# Nanobody replacements against a DUF5666 domain-containing protein

The target is a DUF5666 domain-containing protein from a marine sediment metagenome.

Target sequence: MALGTEVDIQIHRGDDRSITGTVVDEAGVAVDITGATMTWVVTAIDSNLSPSQPKKGVTPLFTAKTIGSGITIVSAVDGTIQIALDSADTVGLTAPKKYYHELQMVLAALTTTVMFGKFELVRENIAPGP

Starting nanobody, numbered sequentially along the chain: EVQLLESGGGLVQAGDSLRLSCAASGRTISDYALGWFRQAPGKEREFVAAISSNRGRTYYADSVKGRFTISRDNAKNTVYLQMNSLKPEDTAIYYCAAGRRRRFFAINVESQYDYWGQGTQVTVSS

The two are predicted to dock like this:
């Protein structure tokens, strides 16, 4: 089983943002994800590892996104989804700081990490008061 | 290795149309996802539109949906951005980008695109 795709994400803390992407198989053909479950999480990162890895055993930093709760299926037959990141998810997190994110899919009883990478929060330009 | 060169930018008035072209060399674009991003002065670069590598599906930022159309001509190794009903808010440097095939392709994320053009300026006066 090939590793998922590394997708490094950078956003300003407190922004609303979406990630739209397509699941494909090893031949480059879109995967029909009808019936799949998906979980997207952001966790602390162990910056001493290369490549950077999640800290073992940590709880997601905000409620995991799942299909119907933060993940929208745009087209099941085309393997296309949209992950919603709301401002409330990140406004309470430390910035600037690098975190880890991972998208796991279960389809036909097979569990696959389809996307993972650095999740970097950048400090917003508006300073928090004097 | 893919080299991308944008053209077709310029100064236009609000309501006008403009067509950007991005000529690719080095490799054929048929196996690549192709995207347009833009950067207004003092702002971060943002996603505009993309066309997938297989079946040619198109995706648009909400701010341009209905006004812009991305297309490609594999025989000419060129991708286009037709921009209609231009607004002053569309003023930016427009970049063409190409991304290699991946198991998950995040079409609106810059890090997914391996090759970038130098950009072409579009200025829309009110």

All structures and outcomes here come from computation, and none is measured.

## 1. A106G and S111Q

Q: What do A106G and S111Q do in the binder's CDR3 loop?

A: They are predicted to impair binding severely, so the starting design remains the template. Binder Ala106 only grazes target Val7, Ile19, Thr20 and Gly21, while Ser111 hydrogen-bonds to the backbone of target Asp8. The variant has no reliable placement, and neither replacement can be singled out.

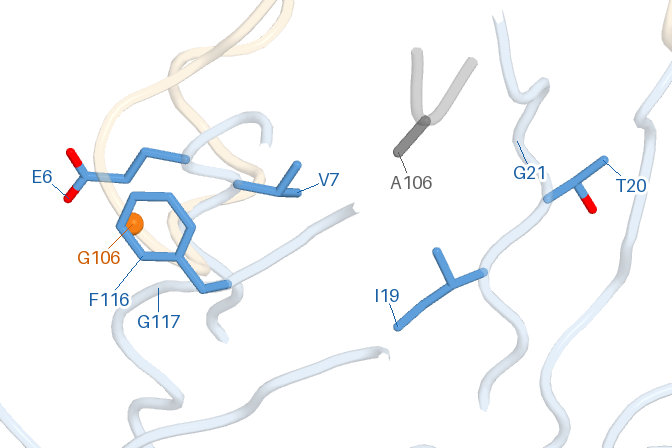
A106G overlaid on the template's pose near target Val7, Ile19 and Thr20, with the old side chain gray, the new orange and target residues blue. In every panel, a dashed line is a polar contact in that particular model; the text counts only contacts that most of the models share.

## 2. N108Q

Q: How does N108Q, a longer amide in CDR3, fare?

A: Predicted binding is greatly impaired. Binder Asn108 hydrogen-bonds to the backbone of target Ser18 and Thr20, whereas the glutamine variant docks uncertainly. The extra methylene may push the amide out of register with that strand.

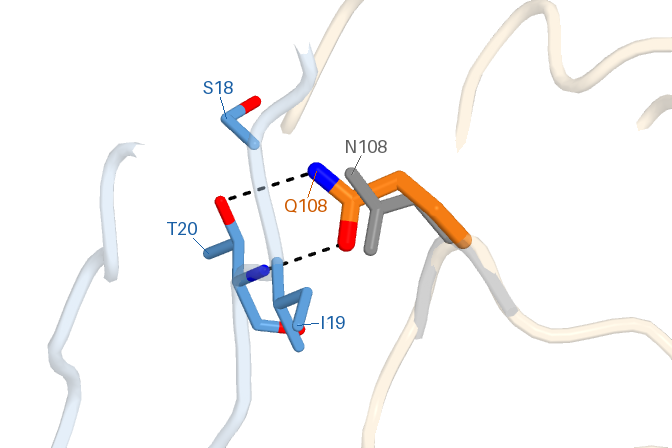
N108Q beside target Ser18, Ile19 and Thr20.

## 3. R57Y and S111L

Q: What follows from R57Y in CDR2 with S111L in CDR3?

A: The pair is predicted to impair binding sharply. Tyrosine cannot reproduce binder Arg57's salt bridge to target Asp78, and leucine lacks the hydroxyl that bonds to target Asp8. Either loss could matter, but the new contacts are unresolved.

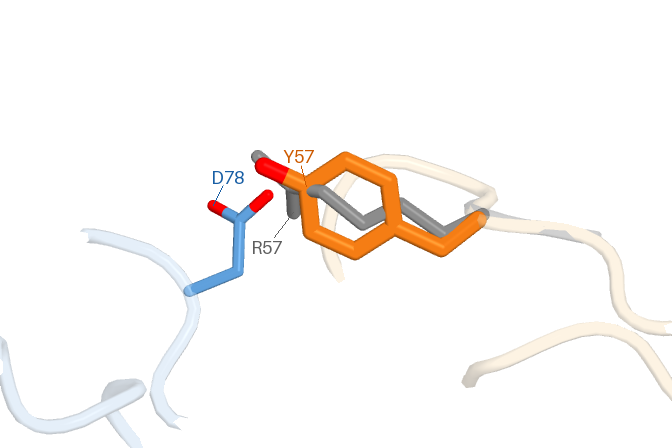
R57Y overlaid on the template's pose beside target Asp78.

## 4. G56D and N108D

Q: What happens when G56D and N108D add acids to CDR2 and CDR3?

A: Predicted binding is essentially unchanged, and the template stays. Binder position 56 makes no lasting contact either way. Asp108 loses the bond to target Ser18, but rests against target Ile19 and Thr20 and hydrogen-bonds to the latter's backbone and side chain, which may compensate.

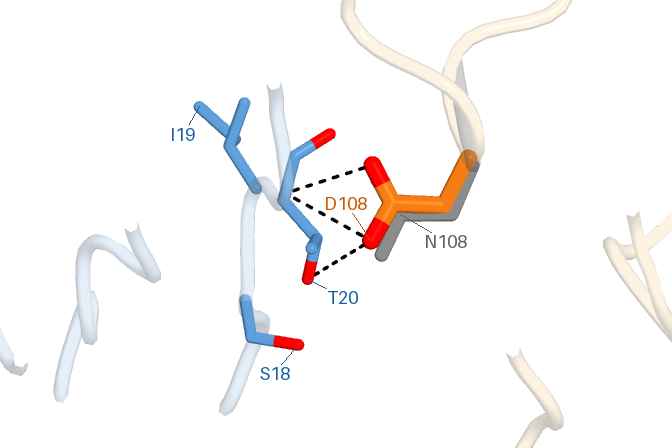
N108D beside target Ser18, Ile19 and Thr20.

## 5. I107L and S111F

Q: How does CDR3 respond to I107L with S111F?

A: A large impairment of binding is predicted. Binder Ile107 lies against target Thr20 and pairs with its backbone, while Ser111 bonds to target Asp8. The variant lacks a dependable pose; altered branching or the lost hydroxyl could be responsible.

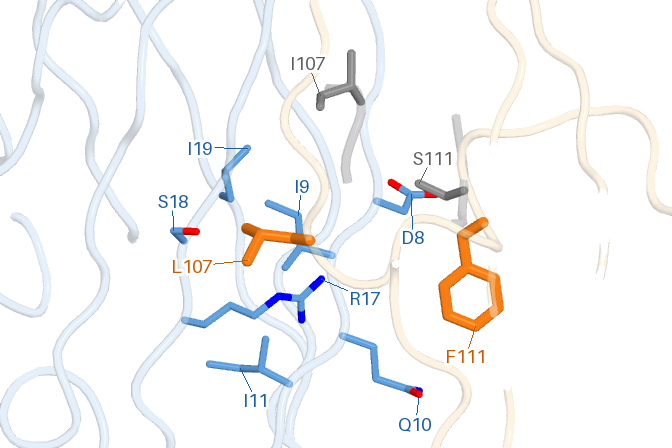
I107L and S111F overlaid on the template's pose near target Asp8, Ile9 and Ile19.

## 6. R103Y

Q: What is the effect of R103Y in CDR3?

A: It is predicted to impair binding heavily. Binder Arg103 pairs backbones with target Val24, also reaches that backbone with its side chain, and contacts target Thr5 and Glu26. A rigid ring may fit poorly here, though the variant's placement is too uncertain to tell.

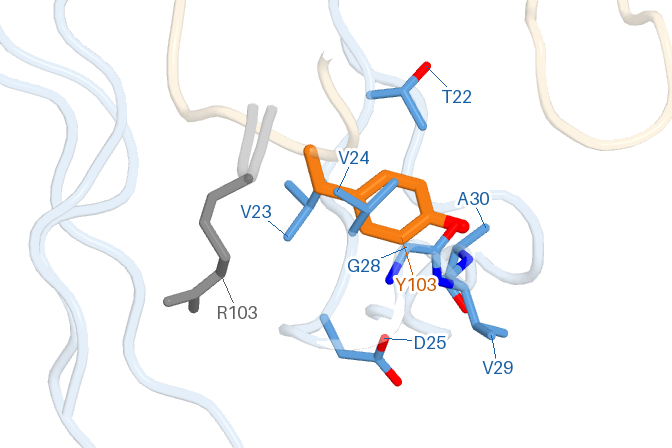
R103Y overlaid on the template's pose near target Val23, Val24 and Asp25.

## 7. F104W and N108D

Q: What comes of combining F104W and N108D in CDR3?

A: Binding is predicted to be much impaired, and no clear pose emerges. Binder Phe104 sits in a largely hydrophobic pocket that includes target Val23, Ile81, Leu103, Val114 and Met115. Since variant 4 tolerates N108D, an oversized tryptophan is the likelier cause.

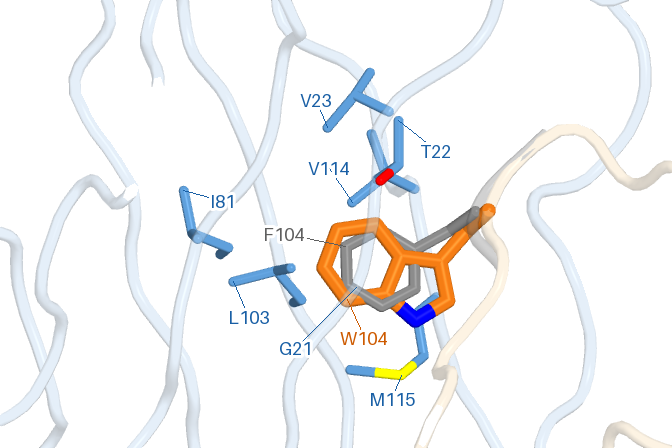
F104W among target Val23, Ile81, Leu103, Val114 and Met115.

## 8. F105Y and S111D

Q: How do the CDR3 replacements F105Y and S111D fare?

A: They are predicted to impair binding. Binder Tyr105 keeps the backbone pairing with target Thr22, and Ala106 gains contact with target Val7. Binder Asp111 still bonds to the backbone of target Asp8, but brings like charges together, so repulsion is a plausible contributor.

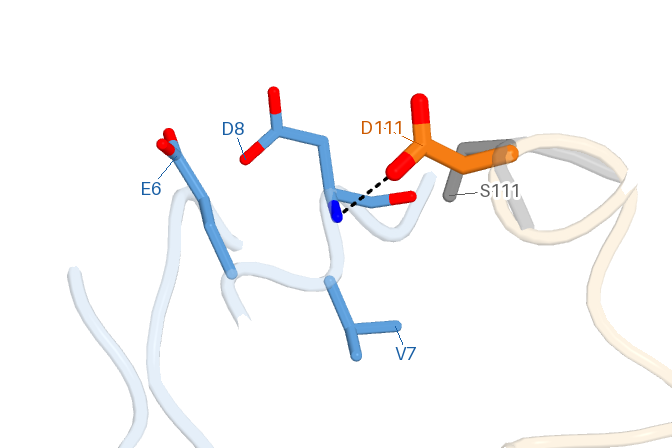
S111D beside target Glu6, Val7 and Asp8.

## 9. R103L and N108S

Q: What do R103L and N108S do in CDR3?

A: Together they greatly impair predicted binding, leaving the pose undetermined. Leucine cannot make arginine's side-chain bond to target Val24, and serine may be too short to span target Ser18 and Thr20. Their effects cannot be separated.

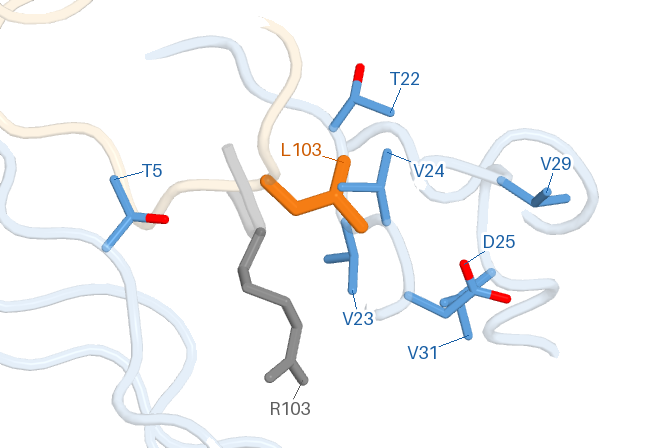
R103L overlaid on the template's pose near target Thr5, Val23 and Val24.

## 10. F105E

Q: What happens when F105E trades a CDR3 ring for an acid?

A: This is predicted to improve binding, and the variant becomes the template. The backbone pairing with target Thr22 persists, and binder Ala106 now settles against target Val7. The ring has no steady packing partner on the target, so a polar side chain may suit this position better, although glutamate adds no contact itself.

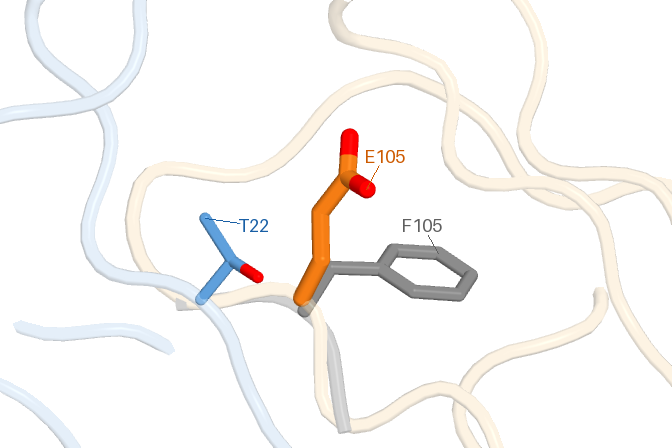
F105E beside target Thr22.

## 11. E105P

Q: How does E105P fare at the same position?

A: Proline is predicted to impair binding, so Glu105 stays. Binder Pro105 retains a backbone bond to target Thr22 and touches both it and target Val24. However, binder Asn54 loses target Ala30 and binder Tyr59 loses target Thr80, suggesting that the constrained loop shifts how CDR2 sits.

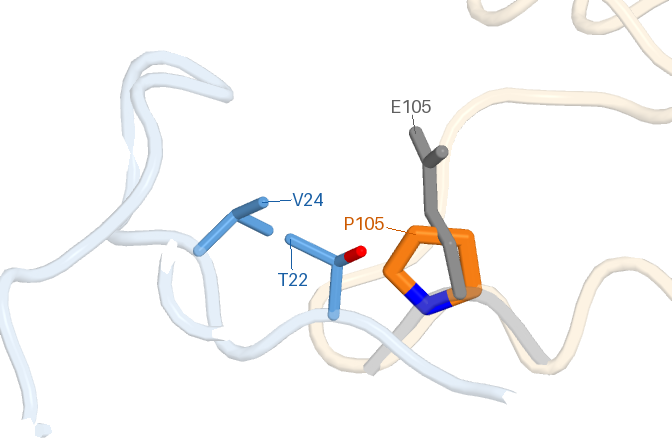
E105P beside target Thr22 and Val24.

## 12. R101T and F104Y

Q: What results from R101T with F104Y in CDR3?

A: The prediction is severely impaired binding, with no trustworthy pose. In the template, binder Arg101 touches target Gly28 and Phe104 fills the hydrophobic pocket. Burying a tyrosine hydroxyl could be costly, but shortening residue 101 may also contribute.

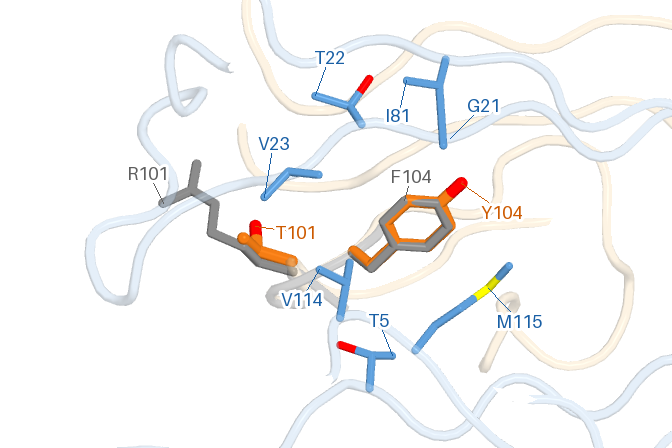
F104Y and R101T with target Thr5, Val23, Ile81 and Met115.

## 13. E105G and N108I

Q: What do E105G and N108I do to the CDR3 interface?

A: They are predicted to impair binding greatly, and the variant cannot be placed reliably. Glycine may loosen the backbone that pairs with target Thr22, while isoleucine cannot supply asparagine's side-chain bonds to target Ser18 and Thr20.

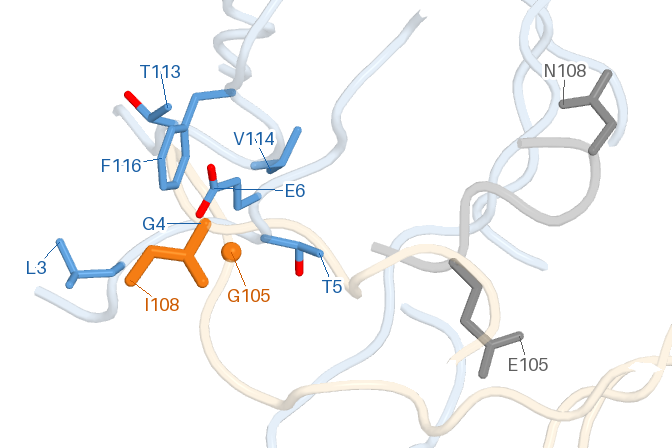
N108I and E105G overlaid on the template's pose, with target Leu3, Thr5 and Val114.

## 14. E105Y and V109I

Q: How do E105Y and V109I fare together in CDR3?

A: Predicted binding is strongly impaired. Binder Tyr105 keeps the backbone bond to target Thr22, and Ile109 keeps valine's contact with target Val7 while adding target Ile19. These contacts do not explain the drop.

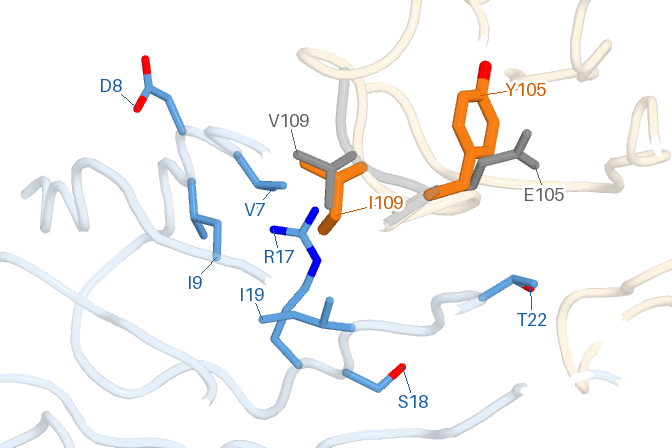
V109I and E105Y near target Val7, Ile19 and Thr22.

## 15. N54S and S111H

Q: What follows from N54S in CDR2 with S111H in CDR3?

A: Binding is predicted to improve, and both enter the template. Binder residue 54 exchanges packing against target Val29 and Ala30 for a hydrogen bond to the Ala30 backbone. Binder His111 keeps the bond to target Asp8 and adds contact with target Val7.

Elsewhere, binder Arg102 moves from target Thr5 to Gly4 and Glu6, binder Arg103 gains target Leu3, and binder residues 103 and 104 lose their backbone bonds to target Thr5. Either replacement could drive this rearrangement.

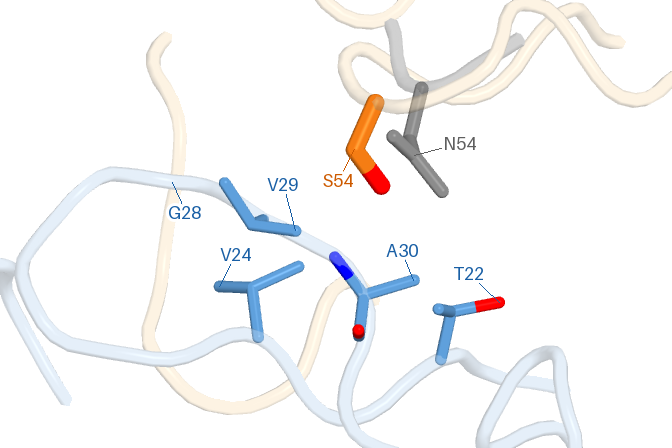
N54S near target Gly28, Val29 and Ala30.

## 16. A33V and H111G

Q: What is the effect of A33V in CDR1 with H111G in CDR3?

A: The pair is predicted to improve binding and is carried forward. Binder residue 33 has no steady target contact before or after. Gly111 gives up histidine's hydrogen bond and merely brushes target Val7 and Asp8, while binder Tyr59 loses target Thr80. The contacts leave the gain unexplained; a change in loop shape is one possibility.

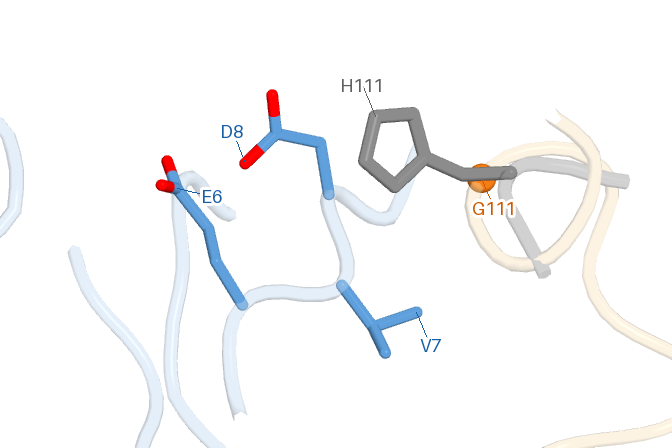
H111G beside target Glu6, Val7 and Asp8.

## 17. R103A and F104L

Q: What happens when R103A and F104L shrink neighboring CDR3 side chains?

A: Predicted binding holds about level, and the template is kept. Backbone bonds to target Gly4, Val24 and Val114 survive. Binder Ala103 loses target Thr5 and the side-chain bond to Val24, while Leu104 stays in the pocket without reaching target Thr22, Val23 or Leu103. New contacts, from binder Ser54 to target Gly28 and binder Arg101 to target Val24 and Glu26, may offset this.

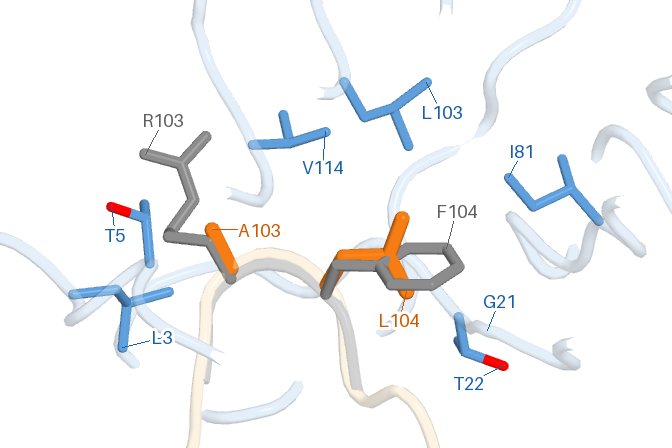
F104L and R103A near target Leu3, Ile81 and Val114.

## The resulting design

Variant 16 is the best overall. It carries A33V, N54S, F105E and S111G, has a confidently modelled interface, and is predicted to bind far better than the start.

Final sequence: EVQLLESGGGLVQAGDSLRLSCAASGRTISDYVLGWFRQAPGKEREFVAAISSSRGRTYYADSVKGRFTISRDNAKNTVYLQMNSLKPEDTAIYYCAAGRRRRFEAINVEGQYDYWGQGTQVTVSS

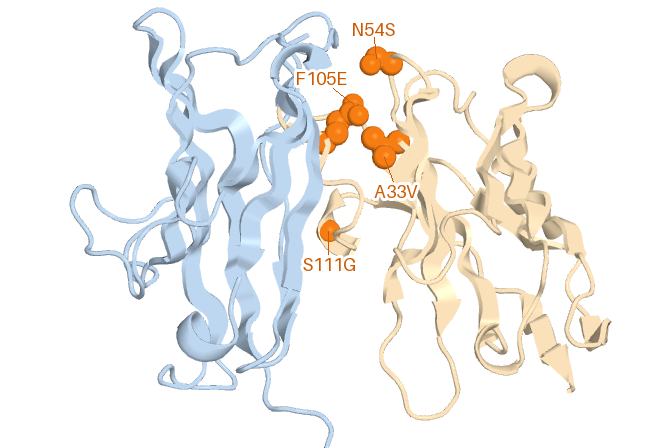
The final complex, with the target pale blue, the binder pale orange and side chains that differ from the start as orange spheres.

## What this target wants

The predictions favor a CDR3 that pairs with the target's backbone: binder residue 103 with target Gly4 and Val24, 104 with Val114, 105 with Thr22, and 107 with Thr20. Binder Arg57 adds a salt bridge to target Asp78, and binder Val109 meets hydrophobic target Ile9 and Ile19.

At binder position 104 they favor a nonpolar side chain no larger than phenylalanine, with leucine tolerated alongside Ala103. Position 108 suits a short hydrogen-bonding group, asparagine or aspartate, and 105 prefers glutamate to phenylalanine or proline. Ser54, Val33 and Gly111 are supported only through paired replacements, though a side-chain hydrogen bond at 111 appears dispensable.

The predictions most clearly disfavor binder Tyr103 and Gln108. With less certainty, since each comes with another replacement, they also argue against tryptophan or tyrosine at 104 and an acid at 111 next to target Asp8.